# Mutating a minibinder against a Shewanella YcgN family protein

The starting design is a 74-residue minibinder modelled with its third strand paired against an extended stretch of its target, a YcgN family cysteine cluster protein from Shewanella.

Target sequence (possibly a single domain): MNFWQTTALEDMTNAQWESLCDGCGKCCLNKIIDDETEALYYTNAACHLLDDETCQCKRYSDRFKYVPECTAISLANLPELTWLPESCAYRRLYVGRDLPHWHPLITGSKDEMHKIGISVKGKTVNEMKVRYLEDNIVLWPLQDFD

Starting design: MKERIIKLLENAEIAGIEEFNNYYILSLRTKKGGIIQIPLSRKAMKKIELENLEEAKSVLSEEIREILEKFYSR

Computed backbone of the complex, before any changes:
């Protein structure tokens, strides 16, 4: 049995918890909140610390020194992170769903995730180059392709 | 926001198309130089390729409305 099927979220080790992240990079995308509906829209304007090729943060261990508004996903704040995409392992497990079939823990690498278009790899613009976020809205992050 | 996105498409130009296993991402450049990206099924993409410009824009607008309805029906 795989640990994510048998271990309660509160009982996971830090290593187990961190391994749930697929590395898709969607959390590093700038988001816009609609003033009227409060709906959250993704943009392709990525945090300047994101490496578009690897989908990894360049400064992960001390990212809060450079981007204080960055979010660390924890069990405590997870219920409030309603903007997490349907593909996110943390959201899926929190609501009682299993990992998606393309997840790196299942397939052994990130290759399938990238191939089917889940990750932000090759699809971002550095946030410093974007003048108007609403002109950079992207609808693909909402897809989970499971 | 939904109507704002649709309105931006009236003057947008196709900037690129990328194919994945099960869908396409269509990139559209706005008048202000931004890039909006829309996921399209293979069926939707084929409809757009077979239509003249005005009919292709209509198909695209309907696809976008369906996506927005599915995920932002508030």

Binder Ile35 and Gln37 form backbone hydrogen bonds along target Asp135 to Leu139. The binder's first helix rests against target Tyr41 and Ile137, its first two strands reach target Ile116, Gly117 and Trp140, and its last helix covers target Leu139 and Leu142.

All structures and binding outcomes here are computed predictions, with no assay behind them. Each round mutates the binder and compares the result with the working design, the best one up to that point.

## Round 1: p.Lys2Gln and p.Pro39Gln

This pair is computed to be unfavorable and is dropped. Binder Pro39 sits against target Leu139, Trp140 and Gln143. Glutamine instead hydrogen-bonds to target Gly117, Lys123 and Gln143, but the binder shifts and its Met1 and Ile5 leave target Ile137. The new polar contacts may not repay the lost hydrophobic fit. Binder position 2 only grazes target Tyr41 either way.

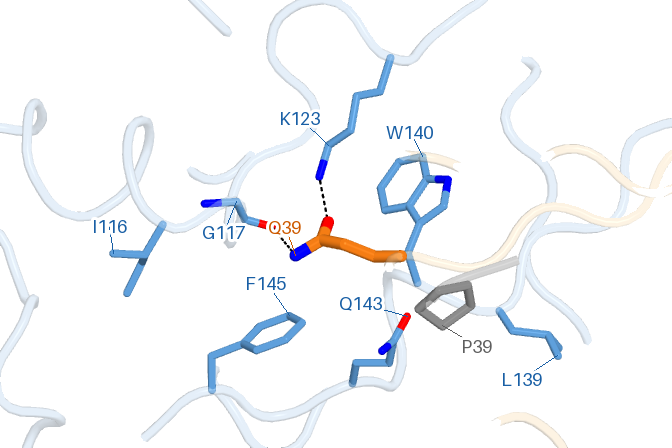
The p.Pro39Gln site near target Gly117, Lys123 and Trp140, with the old side chain gray, the new one orange and target residues blue. These views use one predicted model apiece and draw its polar contacts as dashes; the text follows the consensus of the predictions, so the two can differ.

## Round 2: p.Ile36Asn and p.Arg74Leu

The combination is computed to be strongly unfavorable, and no reliable complex emerges. Binder Ile36 only brushes target Asp135 and Ile137, while Arg74 in the binder's tail has no lasting contact, so direct contacts explain little. Asparagine suits β-strands less well than isoleucine and might unsettle the pairing strand.

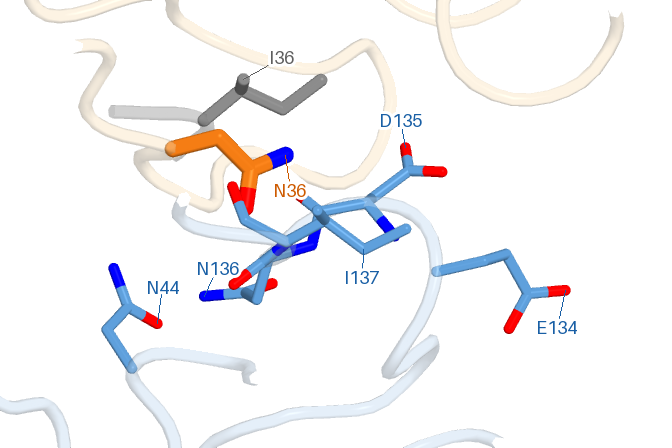
The p.Ile36Asn variant overlaid on the earlier pose, beside target Asp135 and Ile137.

## Round 3: p.Gln37Arg and p.Tyr72Phe

Together these are computed to be strongly unfavorable. Binder Gln37 pairs its backbone with target Ile137 and Leu139, lies against Val138 and hydrogen-bonds to Trp140. Binder Tyr72 hydrogen-bonds to the backbone of target Leu40. The variant cannot be placed with confidence, perhaps because arginine is too long for that site and phenylalanine lacks the hydroxyl.

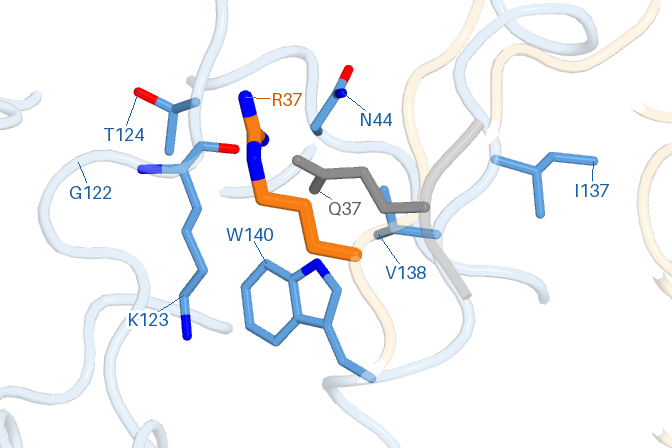
The p.Gln37Arg variant overlaid on the earlier pose, near target Lys123, Val138 and Trp140.

## Round 4: p.Gly34His and p.Tyr72Ile

These mutations are also computed to be highly unfavorable, leaving the binding mode unresolved. Binder Gly34 passes close to target Asp135 and Asn136, where a ring may not fit. Isoleucine probably cannot match the reach of binder Tyr72 across target Ala39, Leu40, Tyr41 and Leu142. Either change could be responsible.

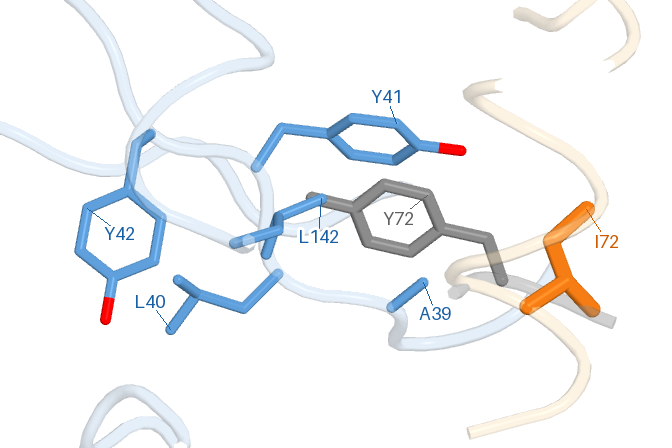
The p.Tyr72Ile variant overlaid on the earlier pose, by target Leu40, Tyr41 and Leu142.

## Round 5: p.Ile5His and p.Phe71Leu

The variant is computed to be very unfavorable, with no dependable placement. Binder Ile5 nestles against target Tyr41 and Ile137, a hydrophobic patch that may suit polar histidine poorly. At the other end of the binder, leucine removes the flat ring that Phe71 presents to target Leu142.

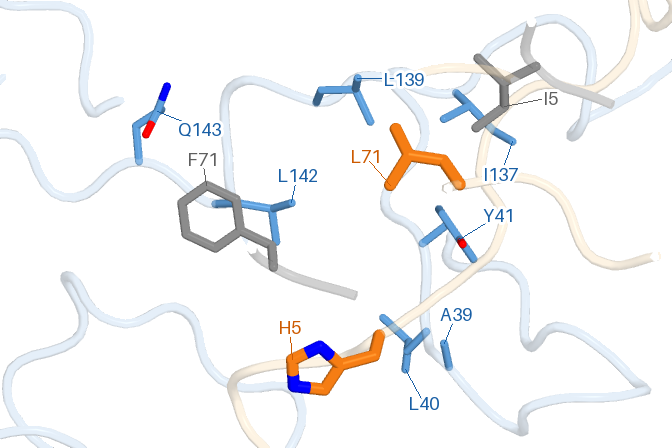
The p.Ile5His and p.Phe71Leu variant overlaid on the earlier pose, with target Tyr41, Ile137 and Leu142.

## Round 6: p.Tyr23Phe and p.Lys32Arg

This pair is computed to be favorable and enters the working design. In the binder's second strand, Phe23 stays against target Phe145 but gives up the tyrosine's hydrogen bond to target Gly117. Binder Arg32 keeps the lysine's contacts with target Tyr132 and Asp135 and adds salt bridges to Glu134 and Asp135. Its broad guanidinium group plausibly suits this acidic patch, though neither mutation is tested alone.

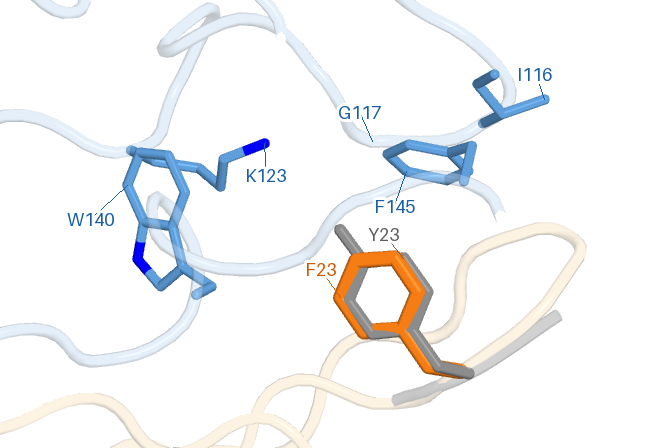
The p.Tyr23Phe site with target Gly117, Trp140 and Phe145.

## Round 7: p.Gln37Ile and p.Phe71Ile

The double substitution is computed to be strongly unfavorable, and the variant finds no convincing position. Isoleucine is a good strand residue, but it cannot supply the side-chain hydrogen bond from binder Gln37 to target Trp140. At binder position 71 it removes the ring next to target Leu142, and its β-branching may strain the helix.

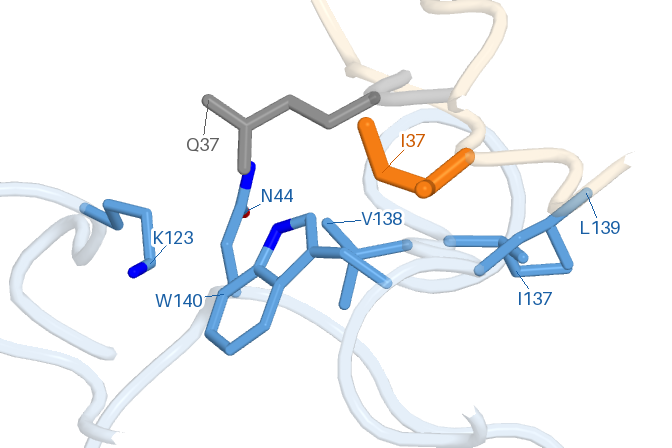
The p.Gln37Ile variant overlaid on the earlier pose, near target Val138 and Trp140.

## Round 8: p.Thr30Asn and p.Gly34Asp

A strongly unfavorable result is computed for this pair, again without a trustworthy complex. Binder Thr30 hydrogen-bonds to target Asp135, and asparagine may not reproduce that geometry. Aspartate at binder position 34 could crowd the same spot while adding negative charge to an acidic neighborhood.

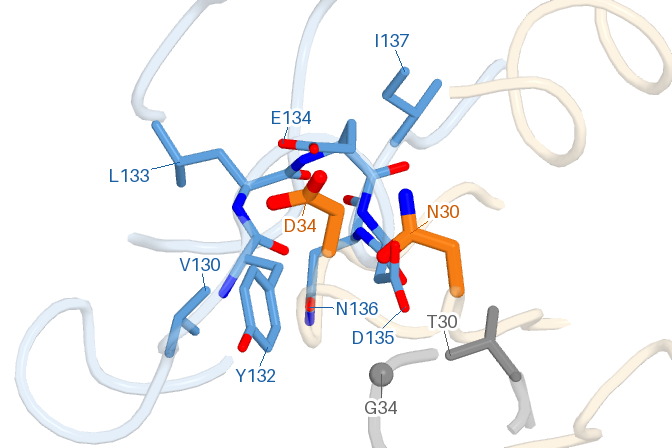
The p.Thr30Asn and p.Gly34Asp variant overlaid on the earlier pose, around target Glu134, Asp135 and Asn136.

## Round 9: p.Leu8Lys and p.Phe71Tyr

These are computed to be favorable, and both are carried forward. Leu8, in the binder's first helix, lies against target Glu134 and Asp135. Lysine keeps that contact and forms salt bridges with both, a likely better match for their charge. Target Glu134 also gains binder Arg4 as a partner while losing Arg32. Binder Tyr71 meets target Leu142 as phenylalanine does.

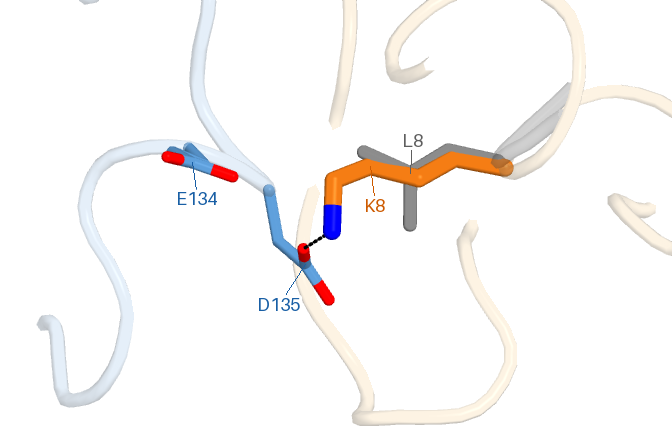
The p.Leu8Lys site facing target Glu134 and Asp135.

## Round 10: p.Gln37Val and p.Tyr72Met

The pair is computed to be highly unfavorable, and its placement is uncertain. Valine offers target Trp140 no side-chain hydrogen bond, and methionine has neither the ring that meets target Tyr41 nor the hydroxyl to reach target Leu40. Both swap a polar anchor for a nonpolar side chain, which may explain the result.

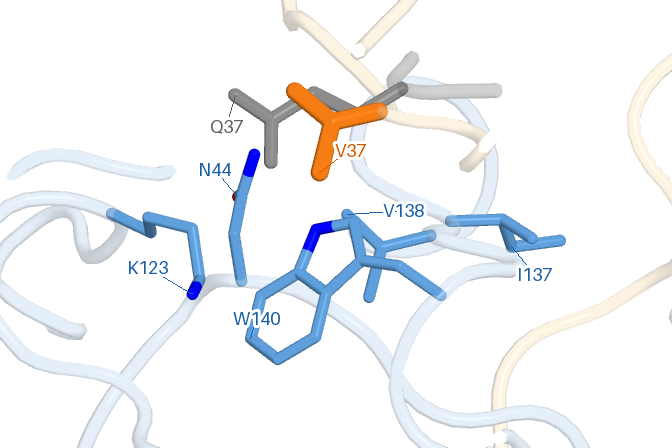
The p.Gln37Val variant overlaid on the earlier pose, near target Ile137, Val138 and Trp140.

## Round 11: p.Ile36Thr and p.Ile67Val

This combination is computed to be unfavorable and is set aside. Binder Ile36, by now resting against target Asp135, trades that contact for a threonine hydrogen bond to the backbone of target Ile137. Binder Val67 retains the isoleucine's contact with target Leu139, and binder Lys8 loses its salt bridge to target Glu134. As with asparagine, a polar group may be a poor substitute at position 36.

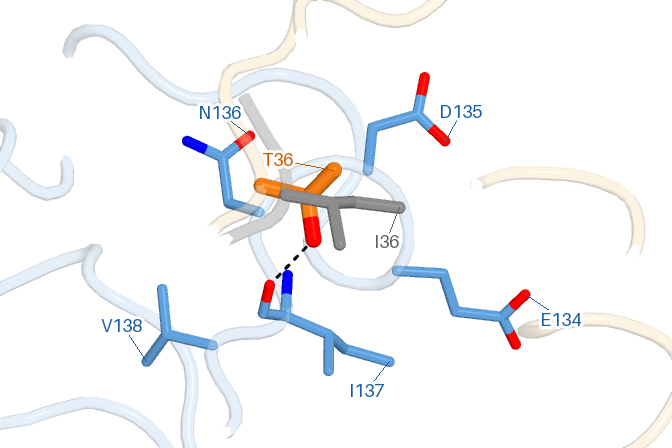
The p.Ile36Thr site alongside target Asp135 and Ile137.

## Round 12: p.Gly34Gln and p.Tyr71Leu

These changes are computed to be very unfavorable, yielding no credible bound arrangement. Glutamine adds bulk where binder Gly34 skims target Asp135 and Asn136, and leucine again takes away the ring beside target Leu142. Both positions are already suspect, so their effects cannot be separated.

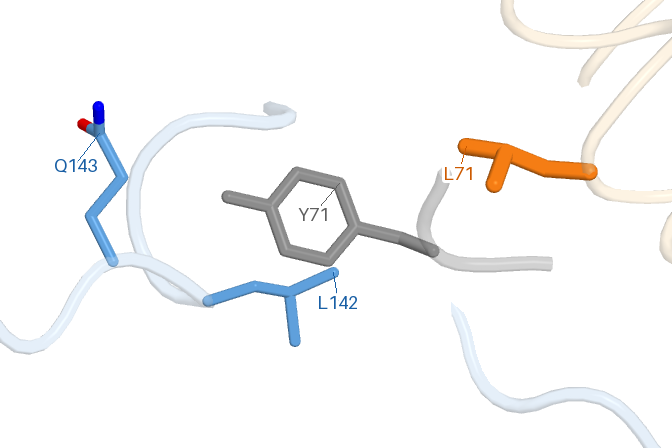
The p.Tyr71Leu variant overlaid on the earlier pose, with target Leu142 and Gln143.

## Round 13: p.Gly34Lys and p.Ile35Ser

The outcome is computed to be strongly unfavorable, with the pose in doubt. Lysine might seem suited to nearby target Asp135, but aromatic, acidic, neutral and basic replacements for binder Gly34 all share this result, suggesting a need for glycine's size or flexibility. Serine could also loosen the strand where binder Ile35 makes backbone hydrogen bonds to target Asn44 and Asp135.

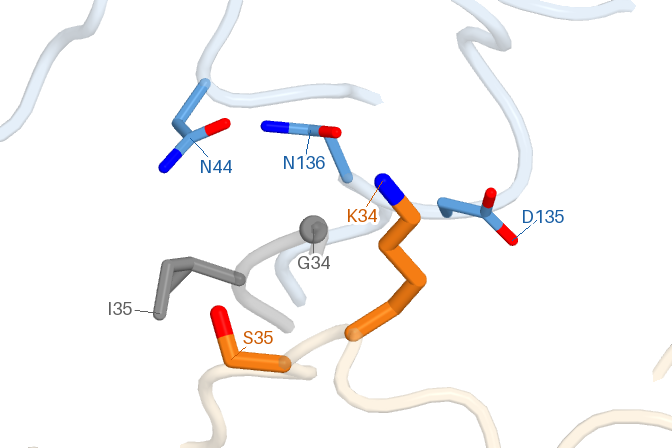
The p.Gly34Lys and p.Ile35Ser sites near target Asn44, Asp135 and Asn136.

## Round 14: p.Lys2Leu and p.Tyr72Phe

This variant is computed to be unfavorable and is not kept. Binder position 2 loses its faint touch on target Tyr41. Binder Phe72 still meets target Ala39 and Tyr41, but the hydrogen bond to Leu40 and the contact with Leu142 disappear, and binder Leu68 moves off target Leu139. The hydroxyl probably helps seat this end. The milder outcome than in round 3 hints that p.Gln37Arg adds damage there.

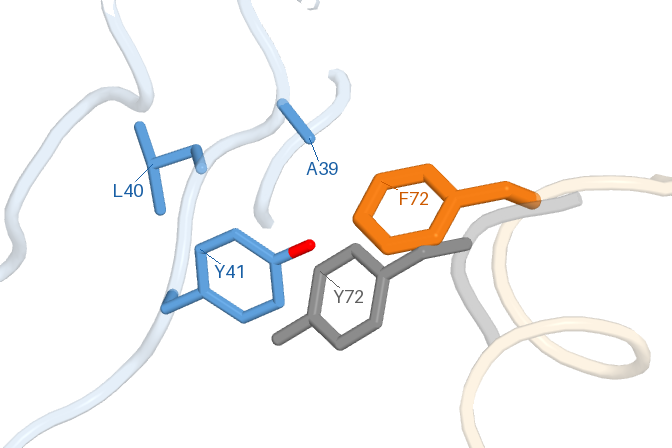
The p.Tyr72Phe site by target Ala39, Leu40 and Tyr41, with the earlier binder overlaid on the new pose.

## Round 15: p.Ile25Leu and p.Tyr71His

The pair is computed to be roughly neutral, so the working design stays unchanged. Binder Leu25 touches target Lys123 and Trp140 just as isoleucine does. Binder His71 remains against target Leu142 and adds a hydrogen bond to its backbone. That fits a tolerance for different flat rings at this position.

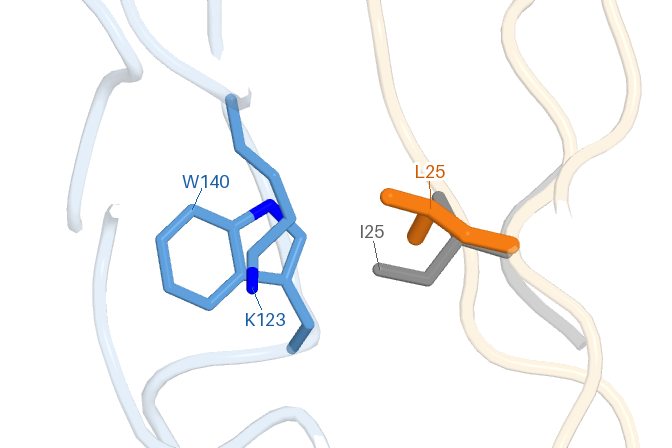
The p.Ile25Leu site against target Lys123 and Trp140.

## Round 16: p.Leu50Lys and p.Ile67Val

Together these are computed to be favorable and join the working design. Position 50, in the binder's second helix, has no persistent target contact before or after, and binder Val67 preserves the contact with target Leu139. Binder Phe23 gains target Gln143, while the bonds from binder Lys8 to target Glu134 and binder Ile35 to target Asn44 are lost. The contacts do not explain the gain. Since p.Ile67Val also appears in round 11, the accompanying mutation seems to decide the outcome.

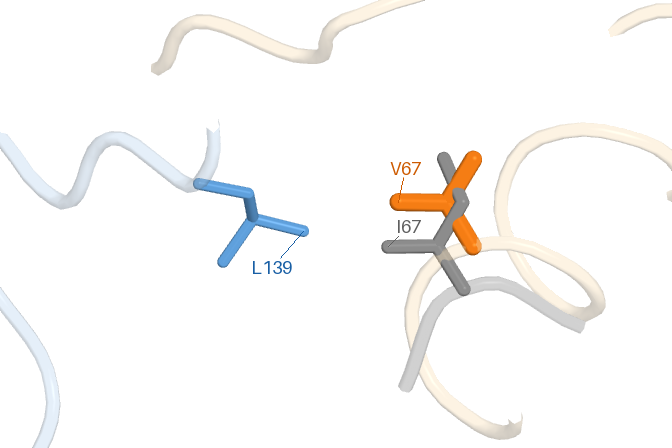
The p.Ile67Val site next to target Leu139.

## Round 17: p.Ile5Met and p.Pro39Trp

These mutations are computed to be highly unfavorable, and no firm binding mode is found. Tryptophan probably overfills the space binder Pro39 occupies among target Leu139, Trp140 and Gln143. Flexible methionine may also fit target Tyr41 and Ile137 less snugly than binder Ile5.

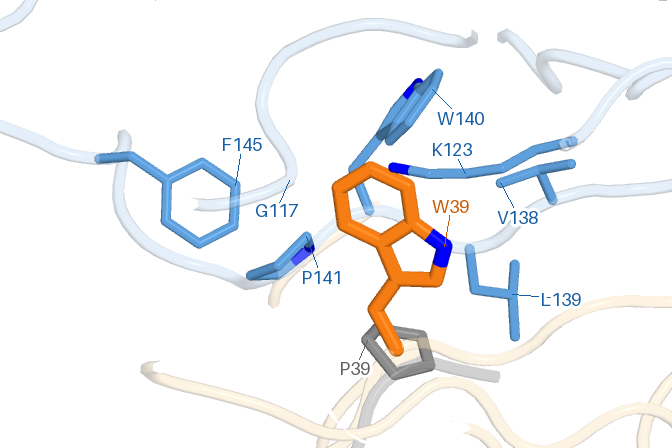
The p.Pro39Trp site among target Leu139, Trp140 and Phe145.

## Round 18: p.Arg32Asp and p.Gln37Arg

The combination is computed to be strongly unfavorable, with no reliable pose. Aspartate replaces the salt bridge from binder Arg32 to target Asp135 with a likely repulsion. Arginine at binder position 37 may again disturb the fit against target Trp140, near positively charged Lys123.

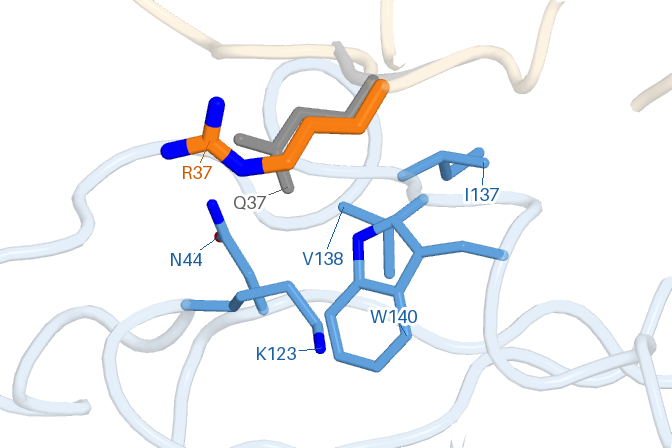
The p.Gln37Arg variant overlaid on the earlier pose, with target Lys123, Val138 and Trp140.

## The final design

The best design overall comes from round 16 and carries p.Leu8Lys, p.Tyr23Phe, p.Lys32Arg, p.Leu50Lys, p.Ile67Val and p.Phe71Tyr. It is computed to be far more favorable than the start, with a confidently predicted interface.

Final design: MKERIIKKLENAEIAGIEEFNNFYILSLRTKRGGIIQIPLSRKAMKKIEKENLEEAKSVLSEEIREVLEKYYSR

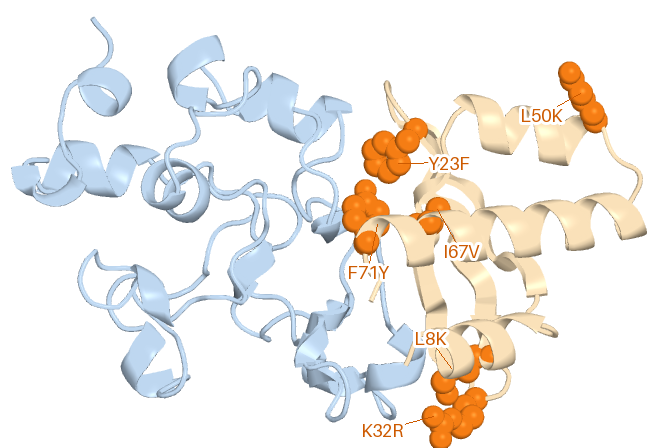
The whole final complex, with the target pale blue, the binder pale orange and side chains that differ from the start as orange spheres.

## What this target wants from a binder

The predictions favor a strand paired along target Asp135 to Leu139, with binder Gly34, hydrophobic Ile35 and Ile36, Gln37 to hydrogen-bond with target Trp140, and compact Pro39. They favor positive charge facing target Glu134 and Asp135, supplied by binder Arg4, Lys8 and Arg32, with Thr30 as a hydrogen-bond donor.

On the hydrophobic surfaces, they favor binder Ile5 against target Tyr41 and Ile137, isoleucine or valine at 67 against target Leu139, and an aromatic ring at 71 against target Leu142. Binder Tyr72 appears to need its hydroxyl for target Leu40, whereas position 23 manages without one and position 25 accepts isoleucine or leucine.

The changes to avoid are any side chain at binder position 34, replacements for Gln37 or Tyr72, polar residues at 36, bulk at 39, aliphatic residues at 71 and acids near target Asp135. Because every mutation comes with a partner, these preferences are inferences, best supported where different pairings agree.